The starting design is a minibinder of 94 residues, modelled against a bacterial transcriptional regulator of the RrF2 family.

Target sequence: MRLSTRGRYGMRVLLELALNYGKGPISVKEISKKQGLSKGYVEHIIVALQKAGIVKTIRGKEGGCSLAREPAKISVAEALNVLEGPLSPVECIEDIRLCRRVKVCAVRDVWVGLKTTIENFLRSITLADLVKIHREKIGSEQILMYYI

Starting binder sequence: GPEAEEARRKYIKRVGKKMIKRFMKRRKKYRKKLKKKLKKGDKKGAARILKRFARVLNRFMRRARRFFRKNRATPMEKLNFLRALDKAIEEGNQ

Computed backbone of the complex, before any changes:
Amino acid sequence: MRLSTRGRYGMRVLLELALNYGKGPISVKEISKKQGLSKGYVEHIIVALQKAGIVKTIRGKEGGCSLAREPAKISVAEALNVLEGPLSPVECIEDIRLCRRVKVCAVRDVWVGLKTTIENFLRSITLADLVKIHREKIGSEQILMYYI
Amino acid sequence: GPEAEEARRKYIKRVGKKMIKRFMKRRKKYRKKLKKKLKKGDKKGAARILKRFARVLNRFMRRARRFFRKNRATPMEKLNFLRALDKAIEEGNQ
């Protein structure tokens, strides 16, 4: 299973939005600068996330983007499903015609089990969890006020 | 084997809980001092307290990273530690 550029970069955009949640909207320009992504690419990602109800946008000079829900209420599974579509280890799980040609589905049962395991893991991780990991990685001096 | 792996997981969890408990005790002390300085309007005193706490926080994070590396903590074990720390901070703010 391989994540696309859209999935990888989309998660970076979401991390930036989660870091700024509750601090007002953040502009596409600022997200682009902080994550090192083209402005146009960030816009494409935001459109997809907005259509899915993960991100909201506010138009105008003081506008920008924010998460539509608390980071703790948005799983990585939900986010990747919007960015990548269904995650499957093999194509035959998603195509019943391919499944029927496998010997009584013994091997398919293993792949379904793997898919379920991946989905459960990603469902157990939230955007708030990504923020926690990020804070730990960037050092204590930038996060002092969070921990006191 | 499975027994050794379970022992490693339990050890990481137990020590992680102890590290958080010790940190939260120090944090409580510094929060009391900070509130006192702010109530008096002593901005220079408050800044000194924050600077001292920053050193405590940095040491805590360094010790946690070293401990997890030495004990081969998985990403999930590290995340569970961060979740427990966050919960402790939320409870300590009440």

Three binder helices meet the target's C-terminal region. From helix 1, R27 and R31 hydrogen-bond to the backbone of the target's tail. On helix 2, L50, F53, A54 and L57 gather around target L144, Y147 and I148, while R65 pairs with target E136. Helix 3 lays L79 and L82 against target I133 and forms salt bridges from R83 to target D129 and from D86 to target K132.

All structures and binding effects described here come from computation, not from experiment. Each candidate is compared with the parent sequence, meaning the best design up to that point, and every mutation is in the binder.

## Position 61

What does M61Q do in helix 2? Its predicted effect is positive, and it enters the parent sequence. Methionine rests against target Y147, whereas glutamine only brushes target R135, E136, S140 and I143. These neighbours are mostly polar, so an amide may suit them better than a greasy side chain, though no firm new contact confirms this.

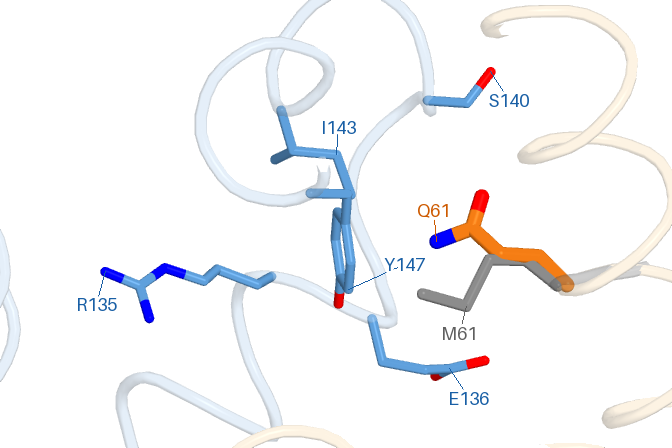
M61Q beside target R135, E136, S140, I143 and Y147, with the old side chain in gray, the new one in orange and target residues in blue. In every panel, a dashed line is a polar contact in that particular model; the text follows the consensus of the predictions, so the two can differ.

## Tyrosine at 86

How does the binder respond to D86Y in helix 3? The predicted effect is strongly negative, and the mutation is dropped. Aspartate forms a salt bridge with target K132 and a hydrogen bond with target Y146. With tyrosine, the binder cannot be placed reliably on the target. Either the missing charge or the added bulk could be responsible.

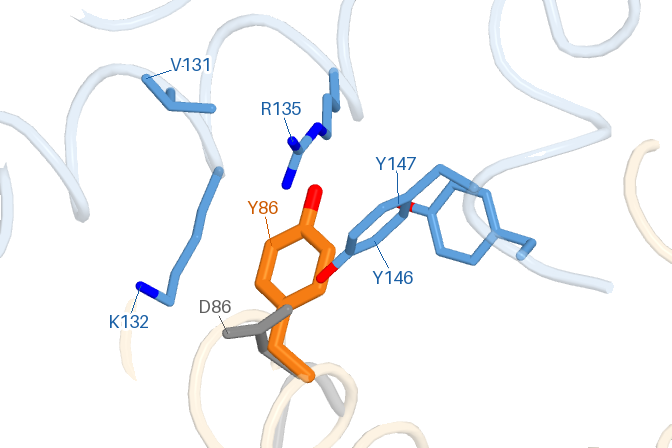
D86Y laid onto the earlier design's pose, near target V131, K132, R135, Y146 and Y147.

## Serine at 86

And what of D86S? This candidate also has a strongly negative predicted effect and is discarded, again with no dependable binding mode. Serine is small and can hydrogen-bond, but it cannot form the salt bridge to target K132. Bulk alone therefore seems unlikely to explain this position's sensitivity.

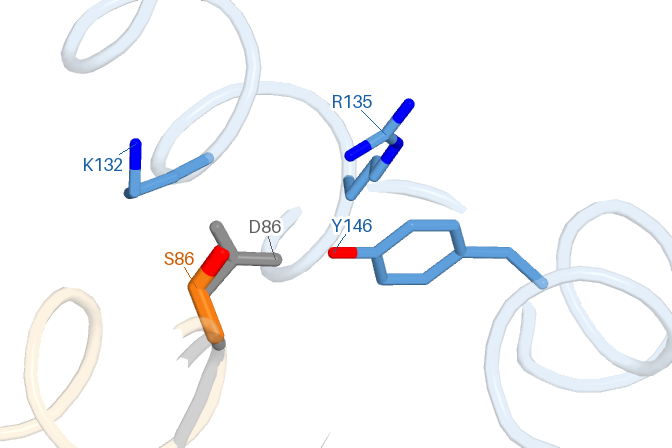
D86S laid onto the earlier design's pose, with target K132, R135 and Y146.

## Position 84

Does A84L, also in helix 3, make a difference? It does: the predicted effect is positive, and the parent sequence takes it up. Neither alanine nor leucine keeps a steady hold on the target, so the contacts do not explain the gain. Leucine might support the binder's own fold, but that is conjecture.

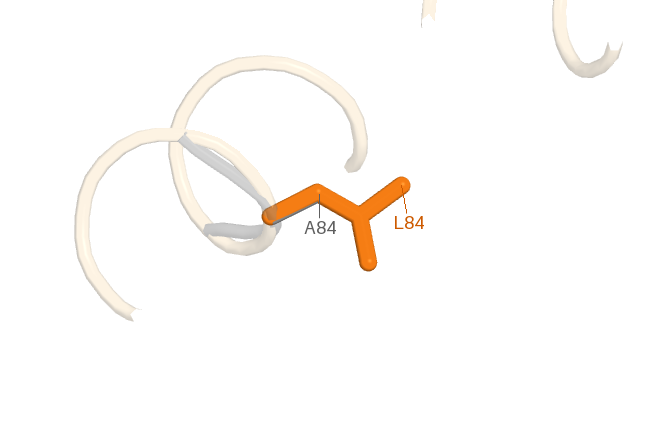
A84L, with no target residue close enough to be drawn.

## Glutamate at 86

What happens with D86E, which keeps the charge and adds one methylene? The predicted effect is negative by a large margin, so aspartate stays. In the current parent sequence, D86 bridges to target R135 as well as K132. Glutamate retains the links to K132 and Y146 but loses the one to R135. Farther off, binder R31 stops leaning on target I148, while binder R27 gains contact with I148 and binder L50 with target M145. Taken together, the substitutions at 86 suggest that this site needs both a negative charge and aspartate's shorter reach.

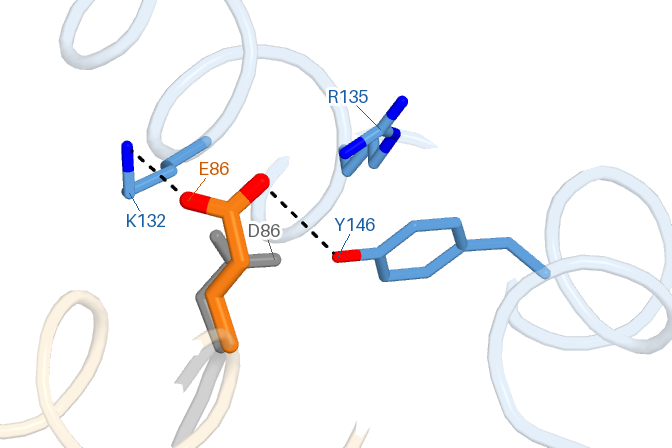
D86E with target K132, R135 and Y146.

## Position 77

How does the reverse exchange, E77D, fare earlier in helix 3? Its predicted effect is neutral, and the parent sequence is unchanged. Neither acid has a lasting contact with the target, which probably explains why length matters little here.

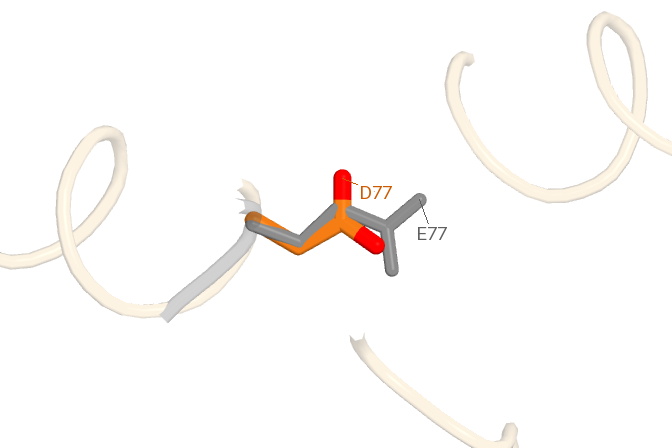
E77D, with no target residue near enough to show.

## Position 75

What follows from P75F, near the start of helix 3? The predicted effect is positive, and the mutation is carried forward. Proline makes no steady contact, but phenylalanine reaches target F121, I125 and I133. Its ring covers a hydrophobic patch, and burying that surface is the likely source of the gain.

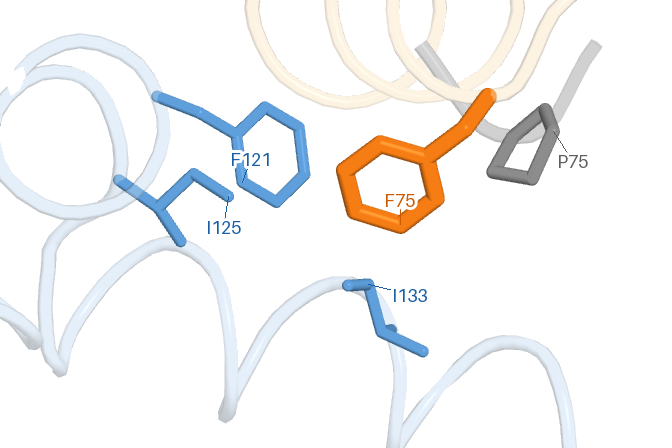
P75F with target F121, I125 and I133.

## Positions 57, 79 and 85

What if L57Y in helix 2 comes with L79K and L85D in helix 3? Together they have a strongly negative predicted effect, and none is kept. In the parent sequence, L57 touches target S140, L144 and Y147, L79 lies against target D129 and I133, and L85 meets target Y147. The candidate has no trustworthy placement on the target. A larger ring and new charges could all disturb these largely hydrophobic contacts, but their separate effects are unknown.

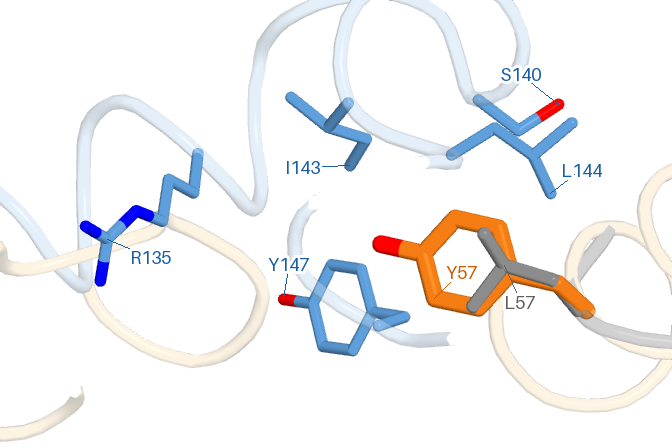
L57Y laid onto the earlier design's pose, among target R135, S140, I143, L144 and Y147.

## Position 79

Where does L79Y lead on its own? The predicted effect is sharply negative, and leucine remains. Leucine fits against target D129 and I133, while the tyrosine candidate yields no reliable arrangement of the complex. The site may favor a compact, nonpolar side chain. That would also fit the earlier candidate containing lysine here, although its other mutations cloud the comparison.

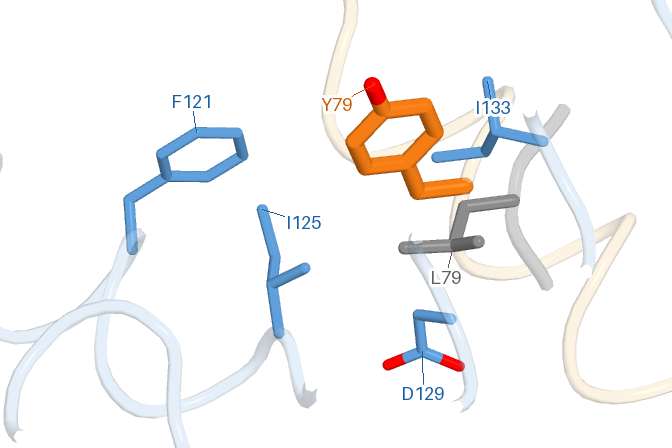
L79Y with target F121, I125, D129 and I133.

## Position 82

How does L82F play out one helical turn along? Its predicted effect is negative, so it is set aside. Leucine contacts target K132, I133 and E136. Phenylalanine keeps K132 and E136 but loses I133, and binder L57 picks up target I143. The flat ring seems to match this spot less well than branched leucine, despite offering more hydrophobic surface.

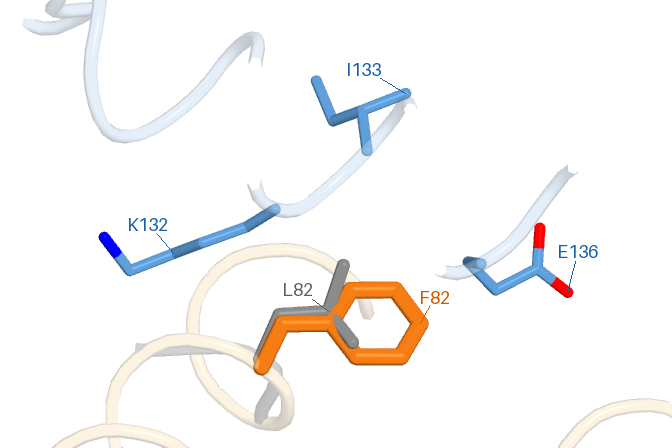
L82F with target K132, I133 and E136.

## Position 51

Does K51R in helix 2 change anything? The predicted effect is essentially nil, and lysine is retained. Both residues are positively charged and neither engages the target consistently, so the interface has little reason to respond.

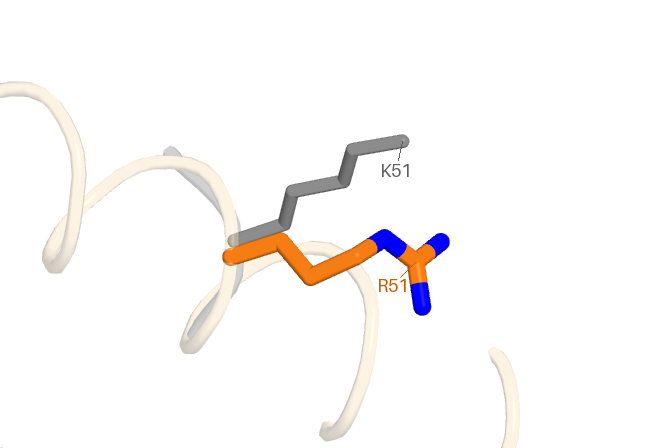
K51R, with no target residue within drawing range.

## Positions 50, 53 and 58

What comes of combining L50I, F53Y and N58M in helix 2? The predicted effect is heavily negative, and the parent sequence stands. L50 and F53 both contact target L144 and I148, F53 also meets target Y147, and N58 by now only grazes target S140. After the mutations, the binder's position is uncertain. Different branching at 50 or a hydroxyl at 53 might upset the hydrophobic cluster, but no single mutation can be blamed.

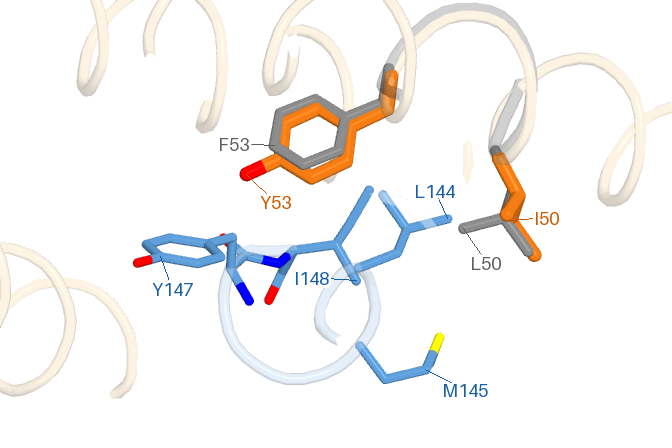
F53Y and L50I laid onto the earlier design's pose, near target L144, M145, Y147 and I148.

## Positions 39, 78 and 85

How do K39R in helix 1 and K78R and L85F in helix 3 act together? Their predicted effect is positive, and all three join the parent sequence. Positions 39 and 78 have no steady target contact before or after. Phenylalanine at 85 meets target Y147, as leucine does, while binder F23 and R27 no longer press against that ring. An aromatic pairing with Y147 is a plausible benefit, but the gain can only be assigned to the group.

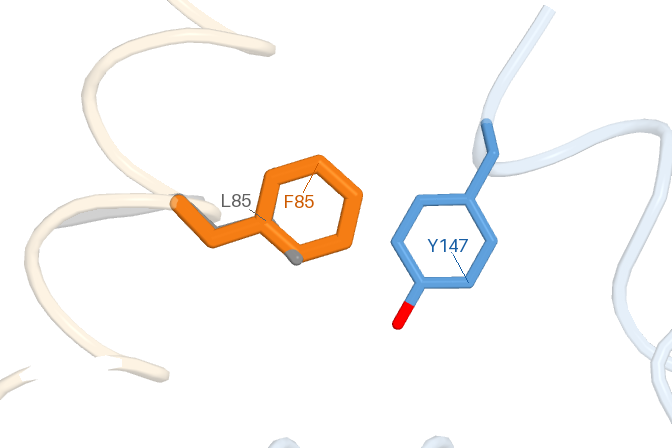
L85F with target Y147.

## Threonine at 61

What is the result of Q61T in helix 2? It is negative in the prediction, and glutamine stays. Glutamine now lightly touches target R135, E136, S140, I143 and Y147, whereas threonine only skims E136. Since glutamine also outperforms methionine, the position may favor length combined with a polar tip. Threonine's lower tendency to form helices could contribute too.

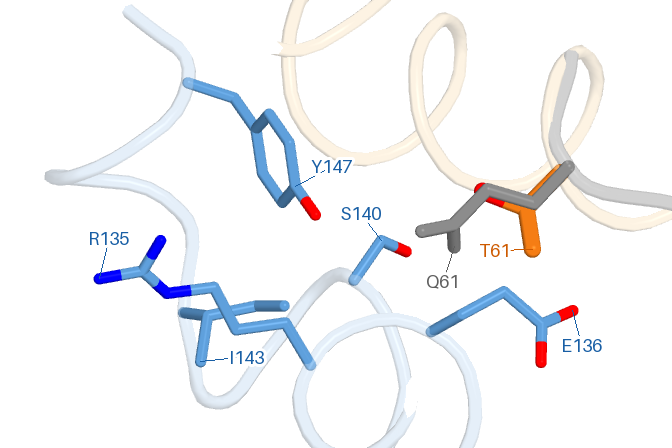
Q61T with target R135, E136, S140, I143 and Y147.

## Positions 9, 55 and 91

What do R9K, R55K and E91K, one in each helix, add up to? The predicted effect is neutral, and they are not adopted. None of these positions holds a steady target contact in either version, which is consistent with the set making little difference even though it includes a charge reversal.

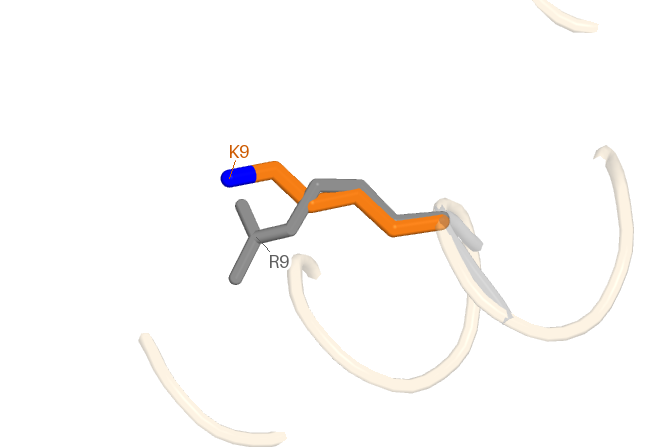
R9K, with no target residue close enough to appear.

## What the target favors

The best design carries K39R, M61Q, P75F, K78R, A84L and L85F. It is predicted to bind far better than the starting design, with a confidently modelled interface.

Final binder sequence: GPEAEEARRKYIKRVGKKMIKRFMKRRKKYRKKLKKKLRKGDKKGAARILKRFARVLNRFQRRARRFFRKNRATFMERLNFLRLFDKAIEEGNQ

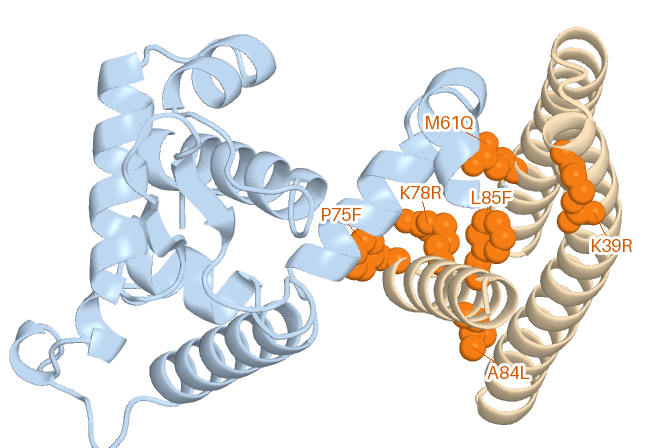
The whole final complex, with the target in pale blue, the binder in pale orange and side chains that differ from the start as orange spheres.

The predictions favor hydrophobic cover for two target regions. Around target L144, Y147 and I148, this comes from binder L34, L50, F53, A54, L57, F85 and I89. At the patch formed by target F121, I125 and I133, they favor phenylalanine at binder position 75, with leucines at 79 and 82 against I133.

Among the polar contacts, the clearest preference is for aspartate at binder position 86, facing target K132 and Y146. Glutamine is the best of the residues tried at 61. Binder R65 and R83 pair with target E136 and D129, and binder R27 and R31 hydrogen-bond to the tail's backbone, although these arginines are never varied.

The predictions argue against replacing D86, even with glutamate, against the aromatic residues tried at 79 and 82, and against the combined changes tried around the L144 and Y147 cluster that involve L57 or F53. Swaps among charged residues away from the interface generally offer little on their own, though A84L shows that a position without steady target contact can still affect predicted binding.